# Single-residue changes to a minibinder against an acyl-CoA thioesterase

The starting design is an 80-residue minibinder for which no well-defined placement on the target is predicted. The target is an acyl-CoA thioesterase from a Clostridiales bacterium. All structures and binding changes described here are computed, and none is measured.

Target sequence: MEAQETERQVRTVDHSCVEQVHIILPMDVNASFQLFGGLLMQWIDVVAAVVARRHSGCRVITAAVDHLAFLAPAHLNDVVVLLGRMTYAGRTSMEVCVETFVEQMDQGGTRKLVNRAFVTMVALDKDGKPTLVPKLLPQTDEEKAEYEAAKRRREERKKAEKMHTGE

Starting design: GSSDDALEEALANKPMFHLKGPAKHMPLVMNAMEKLAAKNGRTLSDPSFTFVLPPDAEDLTEEEVEKLAEEEYEKQMRKQ

Predicted complex (target, then binder):
Amino acid sequence: MEAQETERQVRTVDHSCVEQVHIILPMDVNASFQLFGGLLMQWIDVVAAVVARRHSGCRVITAAVDHLAFLAPAHLNDVVVLLGRMTYAGRTSMEVCVETFVEQMDQGGTRKLVNRAFVTMVALDKDGKPTLVPKLLPQTDEEKAEYEAAKRRREERKKAEKMHTGE
Amino acid sequence: GSSDDALEEALANKPMFHLKGPAKHMPLVMNAMEKLAAKNGRTLSDPSFTFVLPPDAEDLTEEEVEKLAEEEYEKQMRKQ
Repeated sequence: MEAQETERQVRTVDHSCVEQVHIILPMDVNASFQLFGGLLMQWIDVVAAVVARRHSGCRVITAAVDHLAFLAPAHLNDVVVLLGRMTYAGRTSMEVCVETFVEQMDQGGTRKLVNRAFVTMVALDKDGKPTLVPKLLPQTDEEKAEYEAAKRRREERKKAEKMHTGE
Repeated sequence: GSSDDALEEALANKPMFHLKGPAKHMPLVMNAMEKLAAKNGRTLSDPSFTFVLPPDAEDLTEEEVEKLAEEEYEKQMRKQ
């Protein structure tokens, strides 16, 4: 018991980052030739799970998706890039930011943000119970700011749950 | 950057989705909402939604999940 806090591993944001690339195919789009929102959600969940598994070393489950924003559509034949990174680690929970971009082929490969989500993941032991995850060490000023913003999102979630119960 | 600050301000005011519940059903919820939005001339970028699947959602069929999502979409759209 006493070793719990002194023995927790610490891992950087870069330790667990994920990049996933797709070319949008005819089977991936609706009648307006836009990427299905549900398929994008599946890709987001997979990216978040890989990030969280890399950080924790454990099996993971998705507990919530917050602040999911569809900013612009992706279309047939677009090159779509999903970037996942840890923003916060609690005791057994993790927050992963997944950003989805369309690459702008006529602008030197610049990327336009089309979707952003914050995904709450929970690490599980072999018995399916929540288990401790390594601490997250933000290194850059941006990572530190993202860590503090993630703490605020967690607090907003708790406040909203209290208001839902009428408390 | 400064361009990131402008994006963050825009995102702070953008209607957004909040989903809670079994991960396997989240794509079904999004697809159901997208279909119903399209029938109403809208997209997933228009209104924000908060959707919490019930505690027993893991046992629901895909059709039951889709029906719940459609009912919640219609309910929230009437308020807007």

Each candidate carries one change to the reference, meaning the best design at that point, and is compared with it. The starting design is the first reference.

## 1. K14W

Predicted affinity for the target decreases following K14W. The change replaces a flexible, positively charged lysine in a binder loop with a large aromatic residue. Neither version settles into a reliable position on the target, so there are no contacts to explain the difference. The starting design remains the reference.

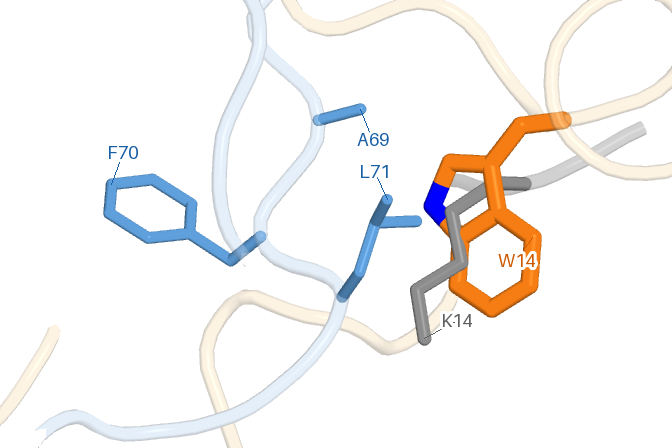
K14W is shown with target Ala69, Phe70 and Leu71, with the old side chain gray, the new one orange and target residues blue, as in every close-up. Here and below, any dashes link polar atoms that lie close in one sampled model; some don't hold up in repeat predictions, and the text doesn't count them.

## 2. P27V

For the P27V candidate, the computed result is a gain in binding over the reference. With Pro27 in its second helix, the binder has no settled placement. With Val27 it acquires one, and the valine rests against Gly38, Met41 and Gln42 of a target helix.

A compact nonpolar side chain plausibly suits the shallow surface beside a glycine. Removing proline also restores a backbone amide hydrogen, which may steady the binder's helix, and the two effects cannot be separated here. P27V is carried forward.

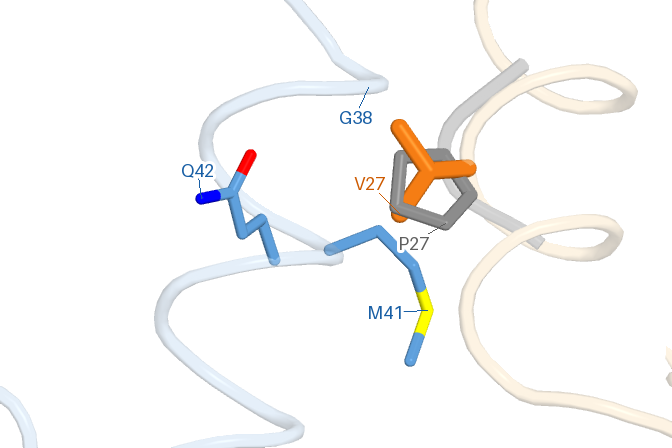
P27V is shown with target Gly38, Met41 and Gln42.

## 3. K20W

K20W is predicted to hurt binding. In the reference, Lys20 on the binder's first strand forms a salt bridge with target Glu161. Tryptophan has no charge with which to keep that pairing, and the candidate loses its defined placement. The missing charge, the added bulk or both may be responsible, and Lys20 is retained.

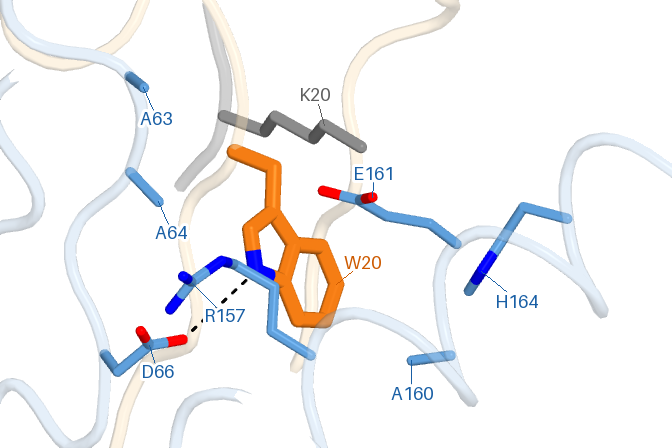
K20W is shown with target residues including Ala64, Asp66 and Glu161.

## 4. M26W

The M26W candidate is expected to come out behind the reference in binding. Met26, in the binder's second helix, lies against Thr62, Ala64 and Val65 of a target strand. With tryptophan there, the position of the binder becomes uncertain. A broad, rigid ring probably cannot follow a surface to which the slender methionine adapts, and the change is dropped.

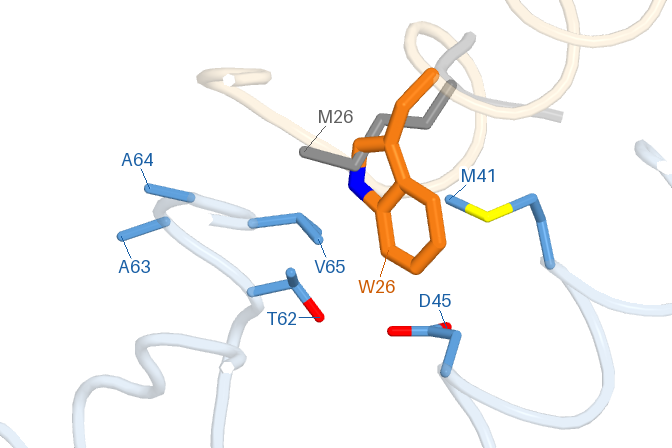
M26W is shown with target residues including Thr62, Ala64 and Val65.

## 5. M30Y

In the modelled complex, the M30Y candidate binds much less favorably than the reference. Binder Met30, one helical turn beyond Met26, sits in a hydrophobic patch formed by target Met41, Leu68 and Phe70. The tyrosine version has no dependable binding arrangement. Its stiff ring may crowd the patch, and its hydroxyl would be costly to bury without a partner. Met30 stays.

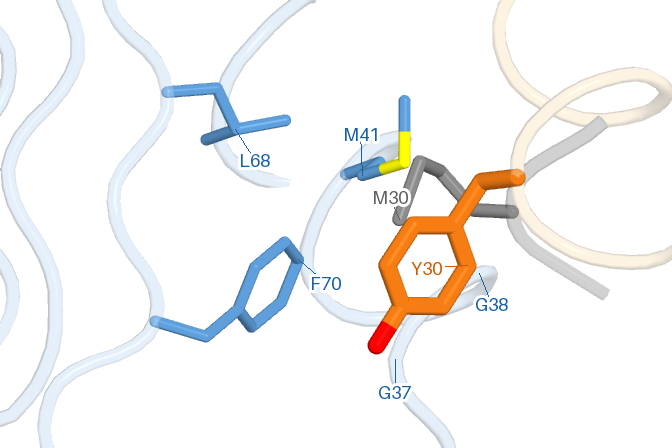
M30Y is shown with target residues including Met41, Leu68 and Phe70.

## 6. E34Y

Where E34Y is made, predicted affinity falls sharply. Glu34, further along the same binder helix, hydrogen-bonds to the backbone of target Gly37, whereas the Tyr34 candidate cannot be placed with confidence. A carboxylate is a good acceptor for an exposed backbone amide, and the bulkier, neutral tyrosine probably cannot reproduce that geometry. The reference is unchanged.

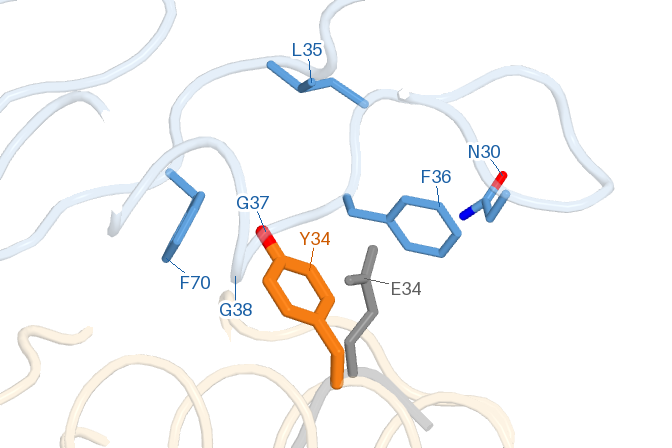
E34Y is shown with target residues including Phe36, Gly37 and Gly38.

## 7. P15Y

Computed affinity decreases greatly following P15Y. Pro15 lies in the loop leading into the binder's first strand and only grazes target Leu68 and Ala69. With tyrosine, the binder no longer has a clear position on the target.

Such light contact hardly accounts for so large a loss. Proline may instead hold the loop in a useful shape, or tyrosine may simply lack room. Pro15 is kept.

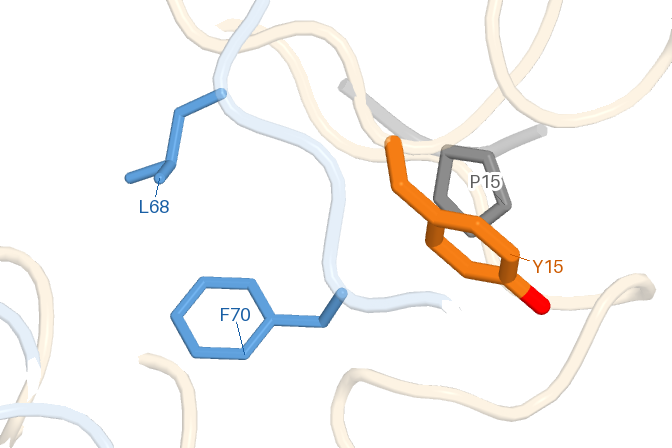
P15Y is shown with target Leu68 and Phe70.

## 8. M26A

For the M26A candidate, the predicted result is a loss of binding relative to the reference. Alanine is presumably too short to cover target Thr62, Ala64 and Val65 as Met26 does, and the placement again becomes uncertain. Since both a larger and a smaller residue fare worse, the site appears to need a side chain of intermediate size that fills the space without crowding it. Met26 is retained.

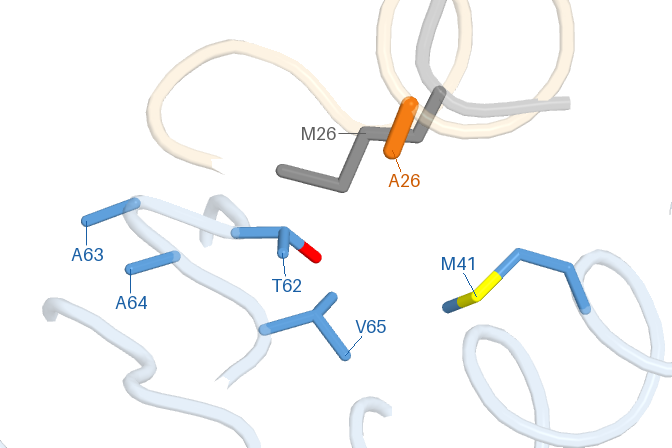
M26A is shown with target residues including Thr62, Ala64 and Val65.

## 9. P47I

P47I is predicted to help binding substantially. Position 47 lies in a binder loop, and neither proline nor isoleucine makes lasting contact with the target, so the contacts do not explain the gain. Releasing the backbone constraint of proline, or adding nonpolar packing within the binder, could help present the binding surface. The reference now carries P27V+P47I.

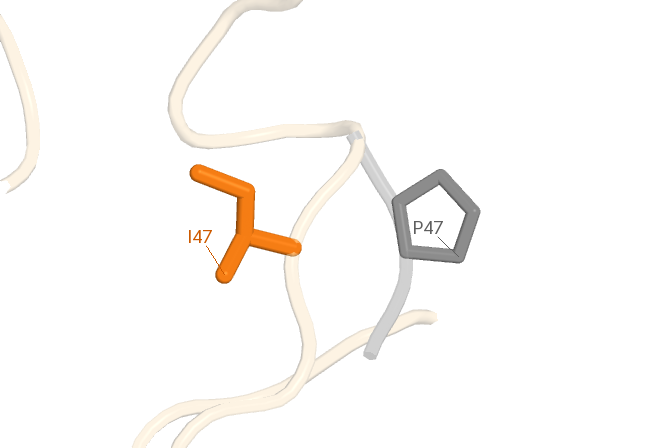
P47I is shown with the old binder laid onto the new pose and no target residue close enough to be drawn.

## 10. L7D

The L7D candidate is expected to fall behind the reference in binding. Leu7, in the binder's first helix, only brushes target Leu113. Asp7 makes fuller contact with that residue, and binder Leu11 gains contact with target Arg116.

The added contact therefore brings no net benefit. A charged carboxylate is a poor partner for leucine, and aspartate also supports a helix less well, either of which could explain the loss. Leu7 stays.

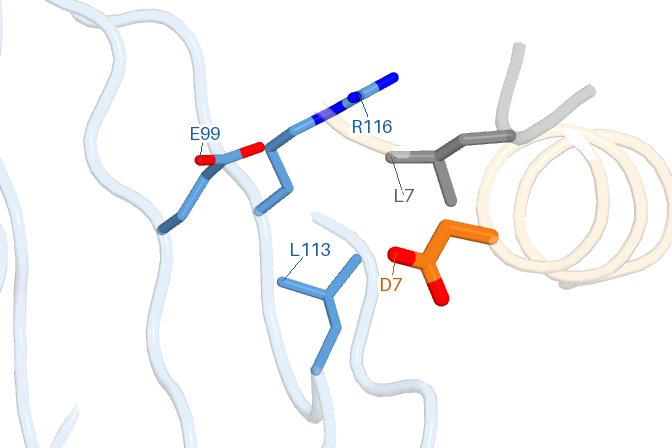
L7D is shown with target Glu99, Leu113 and Arg116.

## 11. H18T

In the modelled complex, the H18T candidate binds less favorably than the reference. His18, on the binder's first strand, hydrogen-bonds to target Asp66 and lies against target His67. Thr18 makes only glancing contact with Val65, Asp66 and His67, and binder Ala23 loses its contact with target Thr62. Threonine generally suits a strand, but it seems too short to replace the imidazole ring here. The change is discarded.

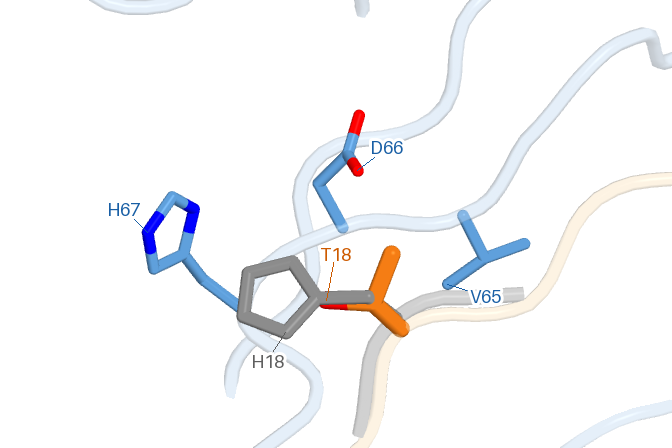
H18T is shown with target Val65, Asp66 and His67.

## 12. H18Q

Where H18Q is made, predicted affinity drops steeply. Glutamine is longer than threonine and can donate hydrogen bonds, yet it merely skims target Val65 and Asp66. The hydrogen bond to Asp66 and the packing against His67 disappear, as does the contact of binder Ala23 with target Thr62.

Together, the two substitutions suggest that polarity alone is insufficient and that histidine succeeds by combining a well-placed donor with a flat ring. His18 is kept.

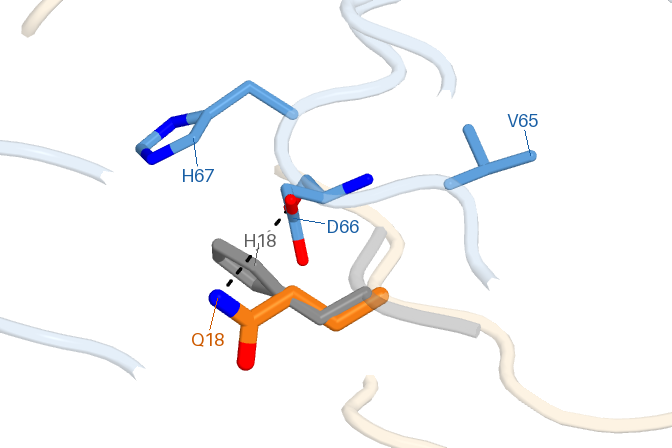
H18Q is shown with target Val65, Asp66 and His67.

## 13. K14W

Predicted affinity increases following K14W in the P27V+P47I reference. Binder Lys14 rests against target Leu71. Trp14 keeps that contact, extends it to Phe70 and hydrogen-bonds to the Phe70 backbone. Indole is well suited to this, offering a broad nonpolar face together with a hydrogen-bond donor.

The same change is unfavorable in the starting design, which suggests that it pays only once the binder is positioned to bring this loop against the target. K14W is carried forward.

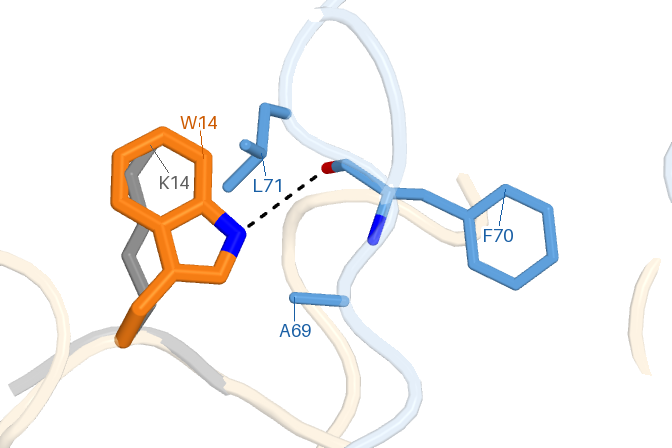
K14W is shown with target Ala69, Phe70 and Leu71.

## 14. Q76E

For the Q76E candidate, the computed result is a large loss of binding relative to the reference. Position 76, in the binder's third helix, has no persistent target contact as either glutamine or glutamate. Elsewhere, binder Trp14 loses both its hydrogen bond and its packing with target Phe70, and binder Phe17 loses its backbone hydrogen bond with target His67.

The effect thus appears indirect. An added negative charge in an already glutamate-rich helix may disturb the binder's structure, although the route to the interface is unclear. Gln76 remains.

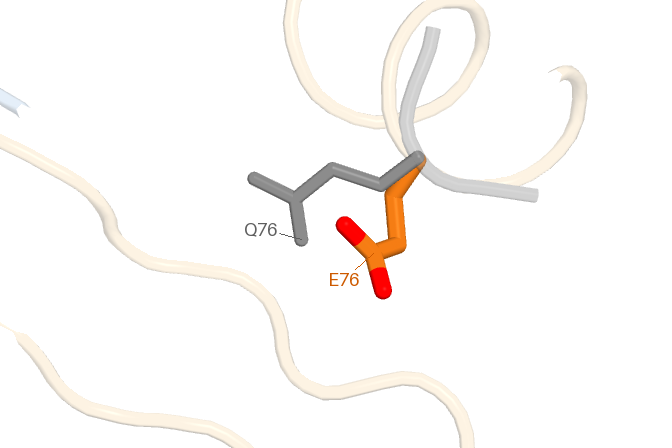
Q76E is shown with no target residue close enough to be drawn.

## 15. L28K

L28K is predicted to hurt binding severely. Neither Leu28 nor Lys28 engages the target steadily, although the position adjoins Val27 in the binder's second helix. The binder nevertheless shifts on the target, losing the hydrogen bond from His18 to target Asp66 and the contact of Ala23 with target Thr62. Leucine may support this helix through nonpolar packing within the binder, which a charged lysine would upset. The change is not adopted.

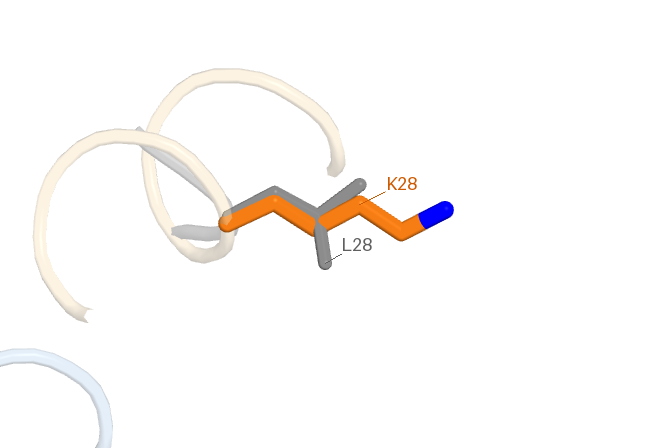
L28K is shown with no target residue close enough to be drawn.

## The final design and what the target favors

The best design overall carries K14W+P27V+P47I. It is predicted to bind far better than the starting design, with a confidently modelled interface.

Final design: GSSDDALEEALANWPMFHLKGPAKHMVLVMNAMEKLAAKNGRTLSDISFTFVLPPDAEDLTEEEVEKLAEEEYEKQMRKQ

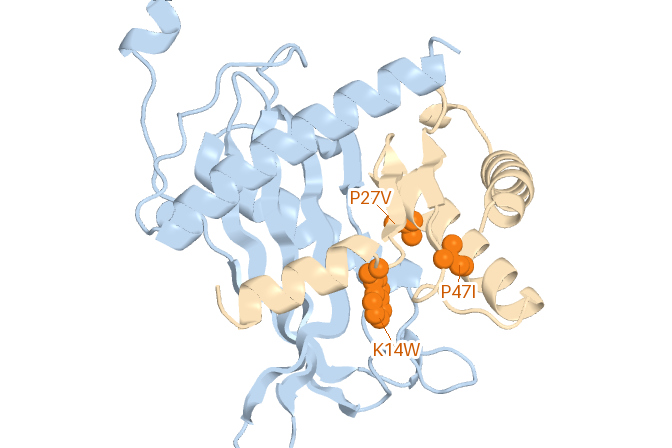
The whole final complex is shown with the target pale blue, the binder pale orange and the side chains that differ from the start as orange spheres.

The predictions favor a binder that pairs a strand with the target segment from Ala63 to Leu68. Binder Phe17, Leu19 and Gly21 supply the backbone hydrogen bonds. Along this strand, histidine is preferred at position 18, facing target Asp66 and His67, and lysine at position 20 provides a positive charge for target Glu161.

Beside the strand, the favored helix presents nonpolar side chains of moderate size: Met26 against target Ala64 and Val65, Val27 against Gly38 and Gln42, and Met30 against Met41, Leu68 and Phe70. Binder Glu34 adds a hydrogen bond to the target backbone at Gly37. Target Phe70 is a focus of the interface, also meeting binder Trp14, Phe17, Leu44 and Ser45, and tryptophan is favored at position 14 once the binder is seated.

At the periphery, binder Leu7 lies against target Leu113, and binder Glu8 forms a salt bridge with target Arg116. Binder Asp4 sits near the like-charged target Glu142, a possible repulsion that remains untested.

The predictions argue against the large aromatic residues tried at positions 15, 20, 26, 30 and 34, against trimming Met26 to alanine, against threonine or glutamine at 18, and against aspartate at 7. Positions without steady target contact also matter, with isoleucine favored over proline at 47 and the new charges tried at 28 and 76 best avoided.